# Designing a nanobody against a HypC/HybG/HupF chaperone

The target is a HypC/HybG/HupF family hydrogenase formation chaperone from an unclassified Cellulomonas, or possibly one domain of it. The site takes in its N-terminus, an exposed loop, several strands and a helix, mixing hydrophobic and acidic side chains.

Target sequence: MCLGEVGRVVELRRGGWARVHTADRTVAVSLVTLDAPVEVGDWVVMHAGFALDRLSVAEAQDALALRAGLSPAATAAPRTPLEGSA

Starting nanobody (VHH): QVQLQESGGGLVQAGESLRLSCAASGGTFSIYKMGWFRQAPGKEREFVASINIAKGKIYAMDFVKGRFTISRDNSKNTLYLQMNSLKPEDTAVYYCAAFVRLYGGRGILFFLYWGQGTQVTVSS

The predicted pose of the binder on its target:
């Protein structure tokens, strides 16, 4: 069991693969686990090399805000970034 | 929290059938999709088929369409994979997976849970 990572699709590849840009890197992700097509610019949550679901823009923003609240930068900065889930 | 237990694997000859089962327990309210993956020796784990819990929508890879059927028994929280016309290349450990979505505060968390796997071996 692991927490999914959020990213934005930047390139679609053959065989149901995509390159997905996360906060600090681009990774290859299989889209075969999704039950609907995705386009470049769409948001996904992923784990273990597979896309778990597509996210709306609002869902992606919420998910990124939660992860920022969990990141060392968010916890260390004097400016308060986005709040996380409770 | 979610626990998955596969069963039904075994050794069969090419052309025969097997039915895999996956019992889900614990935290099952948060599961929105269940599926089957497989992993042959020395290869990456690969997706086979899934079913959306609420909508019942099924998605299966082309390499198994017409041969494998995924289904679910809601009353027993059990996922099935009926595998017909088995080929030696279907030899793998088959894993049940649960896609979990948890809502809390102002965010959504996504998790992927795996079963322990069940071996399917298809001899020529």
């Amino acid at each position: 069991m692991c927490l999914g990572e959020v990213g934005r699709v930047v390139e679609l590849r053959r065989g149901g693969w995509a390159r997905v840009h996360t906060a600090d890197r681009t990774v290859a992700v299989s889209l075969v686990t999704l039950d609907a097509p995705v386009e470049v610019g769409d948001w996904v949550v992923m784990h273990a090399g597979f896309a778990l679901d597509r996210l709306s823009v609002a869902e992606a923003q919420d998910a990124l805000a939660l992860r920022a609240g969990l990141s060392p930068a968010a916890t260390a900065a004097p400016r308060t970034p986005l709040e996380g889930s409770a | 929290q979610v626990q998955l237990q596969e069963s039904g694997g075994g050794l069969v000859q090419a052309g025969e059938s097997l039915r895999l089962s996956c019992a889900a327990s614990g935290g099952t309210f948060s599961i929105y999709k269940m599926g089957w993956f497989r992993q042959a020796p020395g290869k990456e784990r690969e997706f086979v088929a899934s079913i959306n819990i609420a909508k019942g929508k099924i998605y299966a890879m082309d390499f198994v369409k017409g041969r494998f059927t995924i289904s679910r028994d809601n009353s027993k929280n059990t996922l099935y994979l009926q595998m017909n016309s088995l080929k030696p290349e279907d030899t793998a450990v088959y894993y049940c997976a649960a896609f979990v979505r948890l809502y809390g505060g102002r965010g959504i968390l996504f998790f992927l849970y795996w079963g322990q796997g069940t071996q399917v071996t298809v001899s020529s």

All structures and binding effects here come from computation, with nothing measured. Numbering runs sequentially along each chain, without an antibody scheme. Replacements are always in the binder, and each round is built on and compared with the best design so far.

## CDR3 and the target's N-terminus

Round 1 makes Leu109→Arg and Tyr113→Asn in CDR3. Leu109 rests on target Leu3 and Leu66, and Tyr113 on target Met1. The pair is predicted to be harmless, without any gain, so the starting design stays. In a shifted pose, Arg109 keeps the Leu66 contact and Asn113 only grazes Met1. A new salt bridge from binder Lys33 to target Asp35 may offset the lost packing.

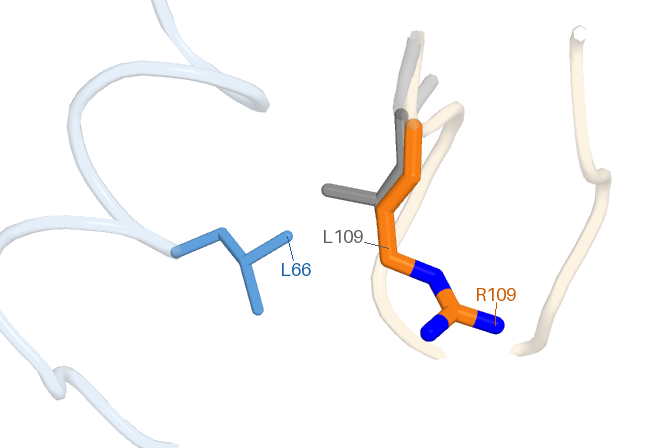
Leu109→Arg beside target Leu66, with the poses overlaid, the old side chain gray, the new one orange and target residues blue. Only one of the repeated predictions is pictured each time, with dashes for its possible hydrogen bonds; the discussion ignores those that don't recur across predictions.

Round 2 tries Tyr32→His in CDR1 and Phe111→Met in CDR3. Tyr32 hydrogen-bonds to the backbone of target Leu52 and leans on Asp53, while Phe111 covers target Met1 and Leu3. The predicted effect is neutral, and neither is kept. His32 hydrogen-bonds to Asp53, and Met111 preserves the phenylalanine's contacts, which suggests that no ring is needed there.

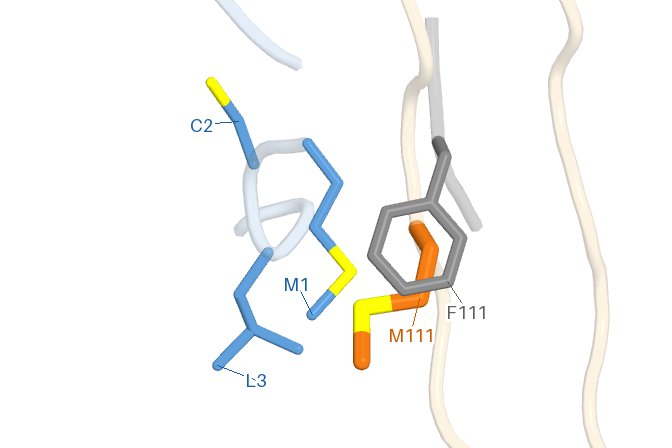
Phe111→Met with target Met1, Cys2 and Leu3.

Round 3 combines Arg101→Leu, Leu109→Met and Phe110→Leu, all in CDR3. Arg101 forms a salt bridge with target Asp53, and Leu109 touches Leu3 and Leu66. Phe110 lies against target Val45, Asp53 and Leu55, with a backbone hydrogen bond to Gly4. This set is predicted to be very harmful and is dropped. No reliable pose emerges. Removing a positive charge beside an acidic surface is a plausible cause, but it is not isolated.

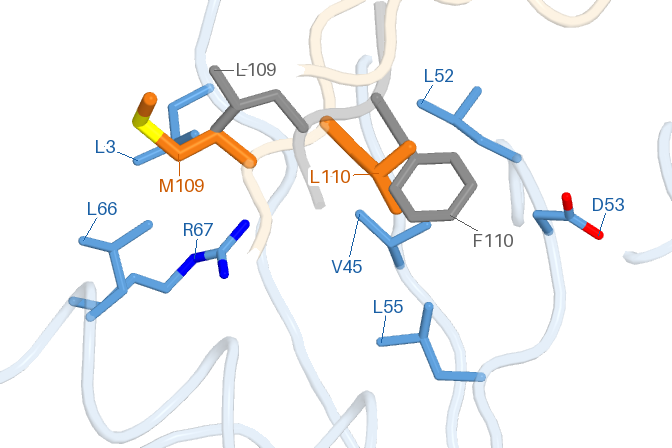
Phe110→Leu and Leu109→Met with target Leu3, Val45, Leu55 and Leu66.

## The target's strands and neighboring helix

Round 4 brings Tyr32→Arg and, in CDR3, Phe99→Leu. Tyr32 meets the target's Leu52 backbone and Asp53, and Phe99 sits on Leu52. Together they are predicted to be very helpful, giving a new best design so far.

The pose moves, and Arg32 forms salt bridges with target Asp53 and Glu59, plus a hydrogen bond to the Arg54 backbone. Leu99 stays on Leu52, binder Arg101 switches from Asp53 to Glu59, and binder Tyr59 hydrogen-bonds to the target's Val32 backbone. Arginine's long reach and positive charge probably suit this acidic patch, though Leu99 may share the credit.

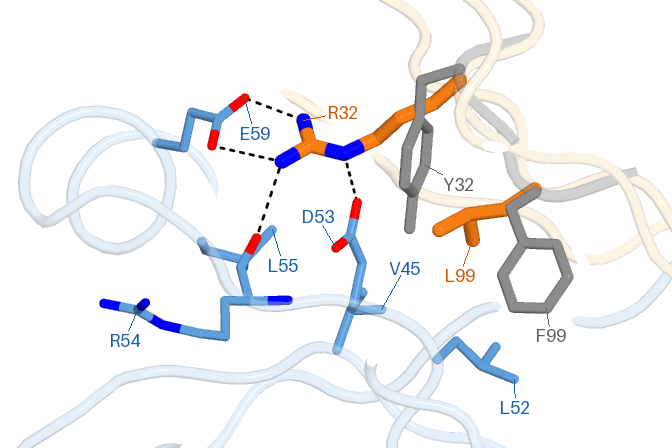
Tyr32→Arg and Phe99→Leu, with the poses overlaid, near target Leu52, Asp53, Arg54 and Glu59.

Round 5 tests Phe29→Met in CDR1 with Phe110→Tyr and Tyr113→Asp. Phe29 has no lasting target contact, Phe110 lies on target Val45 and Leu55, and Tyr113 on Met1. The prediction is strongly harmful, so all are discarded. Met29 stays clear of the target, Asp113 still touches Met1, and Tyr110 additionally reaches Ala63. A hydroxyl in hydrophobic surroundings, or added negative charge against an acidic target, could be responsible.

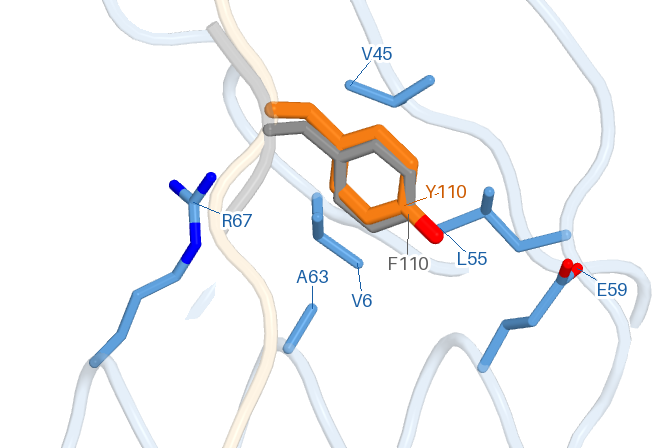
Phe110→Tyr among target Val6, Val45, Leu55 and Ala63.

Round 6 makes Phe29→Leu, plus Ile108→Leu and Leu112→Val in CDR3. Phe29 is off the interface, and Ile108 lies along target Glu59 and Asp62. Leu112 touches target His47 and Leu52 and shares a backbone hydrogen bond with Cys2. These replacements are predicted to be helpful, and all carry forward into the new best design so far.

Leu29 remains off the interface and Val112 keeps the old contacts. Leu108 adds packing on Ala63 and a backbone hydrogen bond with Asp62. Binder Tyr103 also engages Asp62, and binder Lys57 forms a salt bridge with target Asp35. A better fit along the helix may explain the gain, although no replacement is tested alone.

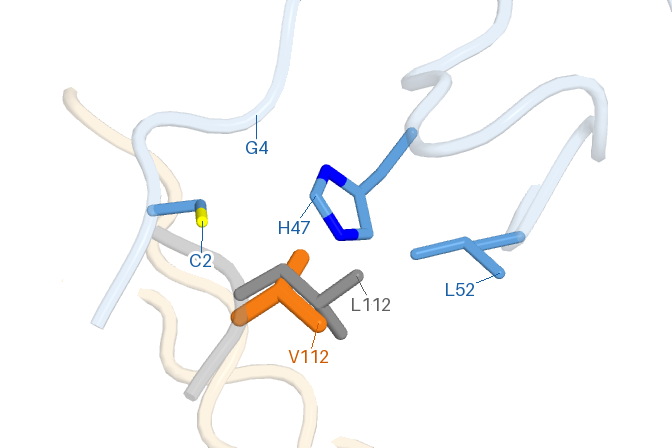
Leu112→Val with target Cys2, Gly4, His47 and Leu52.

Round 7 tries Arg32→Lys, Phe110→Trp and Phe111→Val. Arg32 holds target Asp53, Glu59 and the Arg54 backbone. Phe110 now contacts target Val6, Val45 and Leu55, and Phe111 covers Met1 and Leu3. The combination is predicted to be very harmful and is set aside. Lys32 keeps the salt bridges but misses the backbone bond, Trp110 loses Val6, and Val111 loses Leu3. Charge alone may not reproduce arginine's role, and tryptophan may be too bulky.

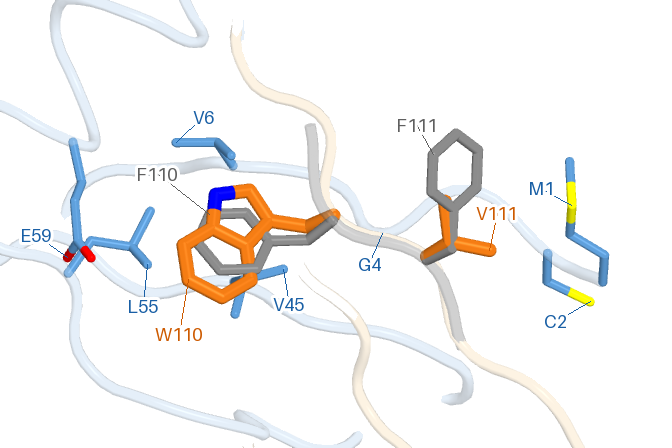
Phe110→Trp and Phe111→Val, with the poses overlaid, near target Met1, Val6, Val45 and Leu55.

## Around the target's Asp53

Round 8 introduces Met34→Gln in CDR1, Asn52→Tyr in CDR2 and Gly104→Thr in CDR3. The first two make no consistent target contact, and Gly104 just brushes target Leu66. They are predicted to be harmless but no better, and are not kept. Tyr52 packs against and hydrogen-bonds to target Asp53, while Gln34 and Thr104 add nothing. Binder Tyr103 lets go of Asp62, possibly canceling the gain.

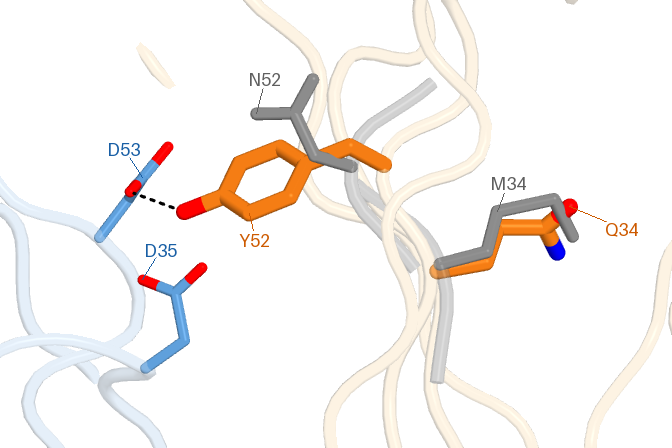
Asn52→Tyr and Met34→Gln with target Asp35 and Asp53.

Round 9 makes Arg32→Tyr, Lys33→Arg and Phe110→His. Arg32 bridges target Asp53 and Glu59. Its CDR1 neighbor Lys33 touches Asp53 and hydrogen-bonds to the target backbone at Thr33 and Leu52, while Phe110 sits against Val6, Val45 and Leu55. A large harmful effect is predicted, and the set is dropped. Tyr32 returns to its original contacts, and Arg33 retains only the Thr33 bond. His110 gives up Val6 and Leu55 and hydrogen-bonds to Asp53. Losing salt bridges and hydrophobic packing together probably outweighs that new bond.

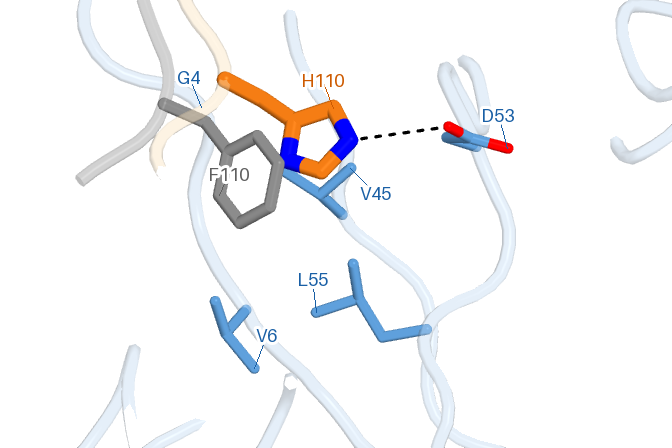
Phe110→His with target Val6, Val45, Asp53 and Leu55.

Round 10 pairs Asn52→Tyr with Arg106→Gly in CDR3. Asn52 has no regular partner, and Arg106 skims target Ala65 and Leu66. The pair is predicted to make no real difference and is left out. Tyr52 again bonds to Asp53, and Gly106 hardly touches Leu66. Perhaps Asp53, already engaged by binder Arg32, has little to offer another partner.

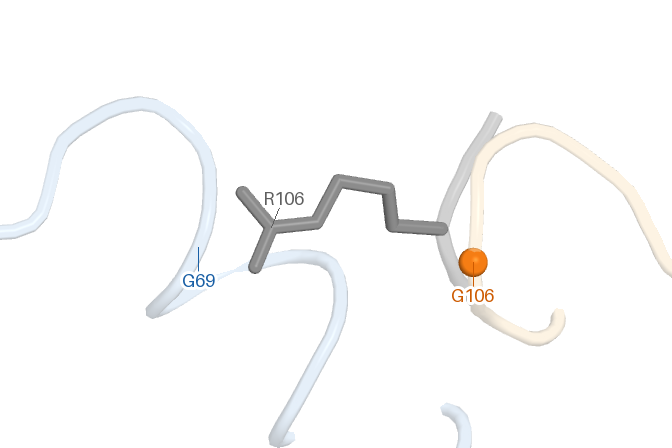
Arg106→Gly near target Gly69.

Round 11 combines Arg32→Tyr with Phe111→His. Arg32 links target Asp53, Arg54 and Glu59, and Phe111 lies over Met1 and Leu3. This is predicted to be harmful, so the best design so far stands. Tyr32 hydrogen-bonds to Asp53 but cannot form salt bridges, and His111 touches only Met1. The missing charge is a likely cause, consistent with rounds 4 and 9, though histidine may contribute.

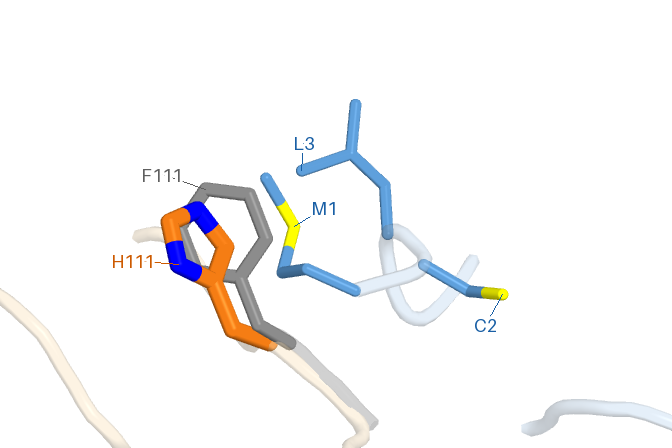
Phe111→His, with the poses overlaid, beside target Met1, Cys2 and Leu3.

## The hydrophobic face and its rim

Round 12 makes Phe110→Leu and Phe111→Gly. The first ring contacts target Val6, Val45 and Leu55, and the second Met1 and Leu3. The predicted result is harmless, with no improvement to carry forward. Leu110 keeps Val45 and the backbone bond to Gly4, while Gly111 barely meets the target. Binder Leu102 and Leu109 take up Met1 and Leu3, which may compensate. This suggests that Leu110 alone does not explain round 3, nor lost bulk at 111 rounds 7 and 11.

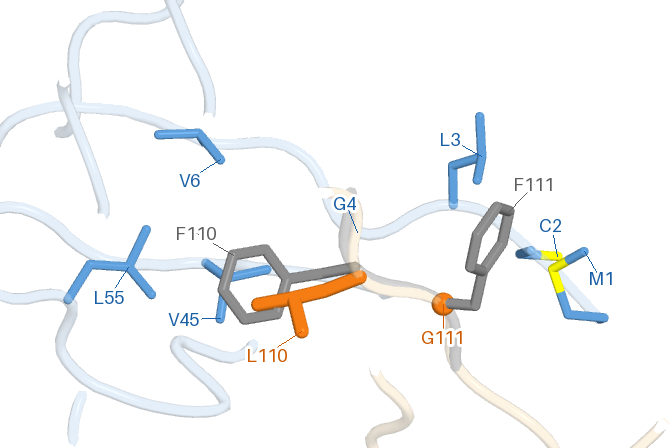
Phe110→Leu and Phe111→Gly with target Met1, Leu3, Val6, Val45 and Leu55.

Round 13 tries Ser50→Gly in CDR2 with Leu99→Ile and Leu109→Val. Ser50 grazes target Thr33, Leu99 rests on Val45 and Leu52, and Leu109 on Leu66. These are predicted to be very harmful and are not adopted. Gly50 has no stable contact, Ile99 loses Val45, and Val109 only brushes Leu3 and Leu66. Isoleucine's branching may fit poorly, or glycine may loosen the binder's strand. With salt bridges both gained and lost elsewhere, the contacts do not fully explain the drop.

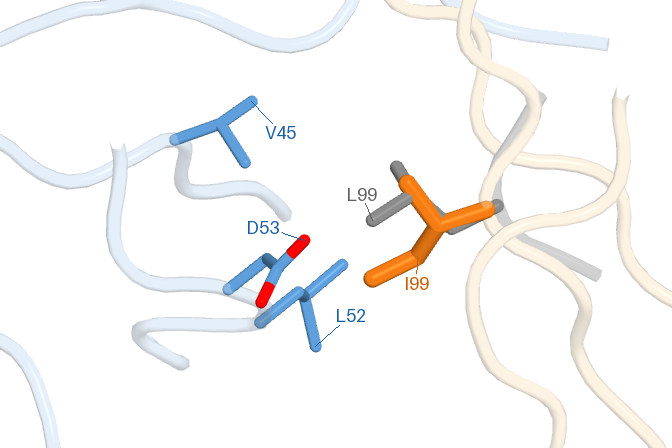
Leu99→Ile with target Val45, Leu52 and Asp53.

Round 14 makes Tyr59→His in CDR2, with Gly107→Leu and Val112→Pro in CDR3. Tyr59 hydrogen-bonds to the target's Val32 backbone and lies along Thr33, Leu34 and Asp35. Gly107 skims target Asp62 and Leu66, and Val112 touches His47 and Leu52 while bonding to the Cys2 backbone. The prediction is harmful, and nothing is kept.

His59 adds a bond to the Leu34 backbone, and Leu107 finds no steady partner. Pro112, which has no backbone NH, loses the Cys2 bond. The pose shifts and binder Arg32 releases Glu59 and Arg54, so the cost may extend beyond the replaced positions.

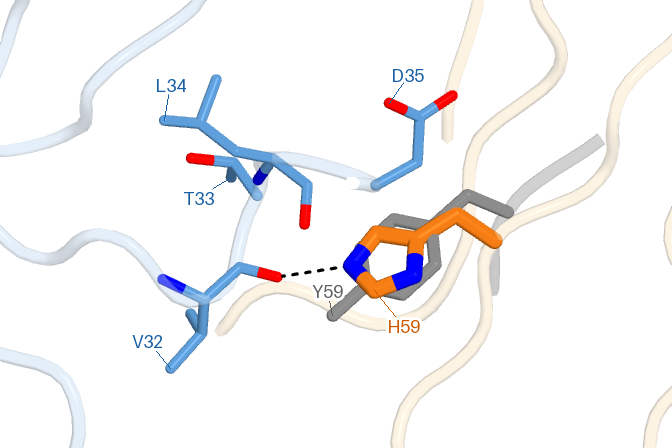
Tyr59→His along target Val32, Thr33, Leu34 and Asp35.

Round 15 combines Ser50→Gly, Leu109→Pro and Val112→Lys. Ser50 lightly touches target Thr33, Leu109 sits on Leu66, and Val112 contacts Cys2, His47 and Leu52. They are predicted to be severely harmful and are discarded. The binder has no dependable pose, so any explanation is tentative. Lysine puts charge at a largely hydrophobic spot, proline may distort CDR3, and Gly50 is shared with round 13.

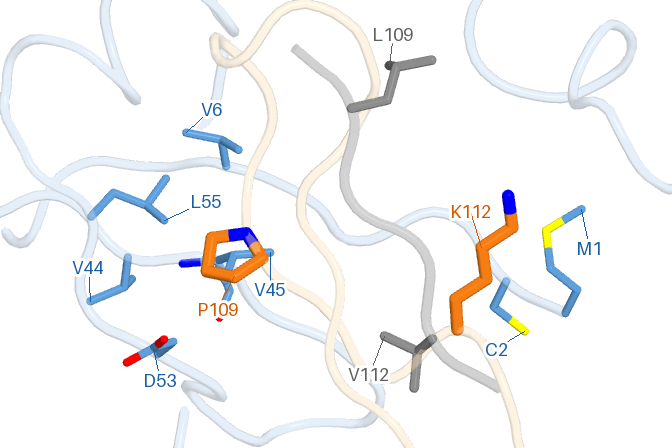
Val112→Lys and Leu109→Pro, laid onto the earlier design's pose, with target Met1, Cys2, Val45 and Leu55.

Round 16 tests Gly107→Lys and Leu109→Val. Gly107 passes close to target Asp62 and Leu66, and Leu109 packs against Leu66. The effect is predicted to be neutral, leaving the best design so far unchanged. Lys107 skims the helix without forming a salt bridge, and Val109 only grazes Leu3. The Leu66 contact appears dispensable, which points toward positions 50 or 99 in round 13.

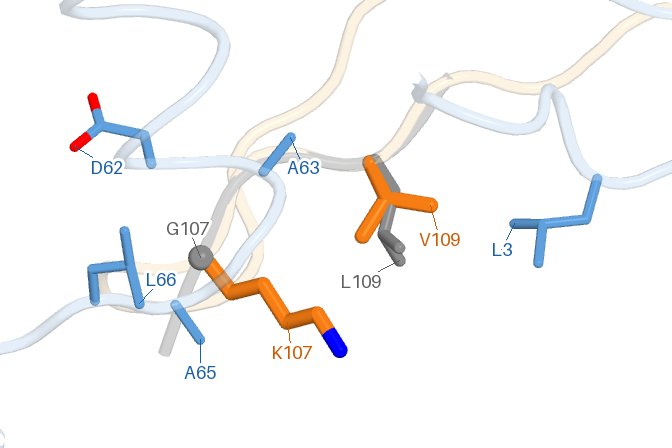
Gly107→Lys and Leu109→Val with target Leu3, Asp62, Ala63, Ala65 and Leu66.

## What this target wants from a binder

The overall best is the round 6 design, carrying Phe29→Leu, Tyr32→Arg, Phe99→Leu, Ile108→Leu and Leu112→Val. It is predicted to bind far better than the start, with a confidently modelled interface.

Final sequence: QVQLQESGGGLVQAGESLRLSCAASGGTLSIRKMGWFRQAPGKEREFVASINIAKGKIYAMDFVKGRFTISRDNSKNTLYLQMNSLKPEDTAVYYCAALVRLYGGRGLLFFVYWGQGTQVTVSS

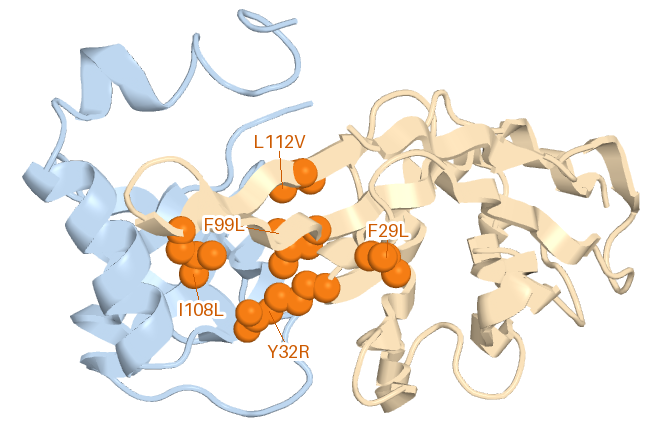
The final complex, with the target pale blue, the binder pale orange and side chains that differ from the start as orange spheres.

The predictions favor positive charge facing target Asp53 and Glu59, supplied by binder Arg32 and Arg101. They also favor a hydrophobic CDR3, with Leu99 on target Val45 and Leu52, Leu108 along the helix, Phe110 against Val6, Val45 and Leu55, and Val112 on His47 and Leu52. Positions 110 and 112 also make backbone hydrogen bonds to the target's N-terminus. Binder Lys33, Lys57 and Tyr59 hold the target's Val32 to Asp35 loop, supported by framework Phe37, Phe47 and Met61.

Binder positions 52, 104, 106, 107, 109 and 111 tolerate some replacements without a predicted gain. Because replacements come in groups, the cautions are provisional. The predictions argue against giving up Arg32 or Arg101, larger or more polar rings at 110, proline or lysine at 112, and glycine at 50.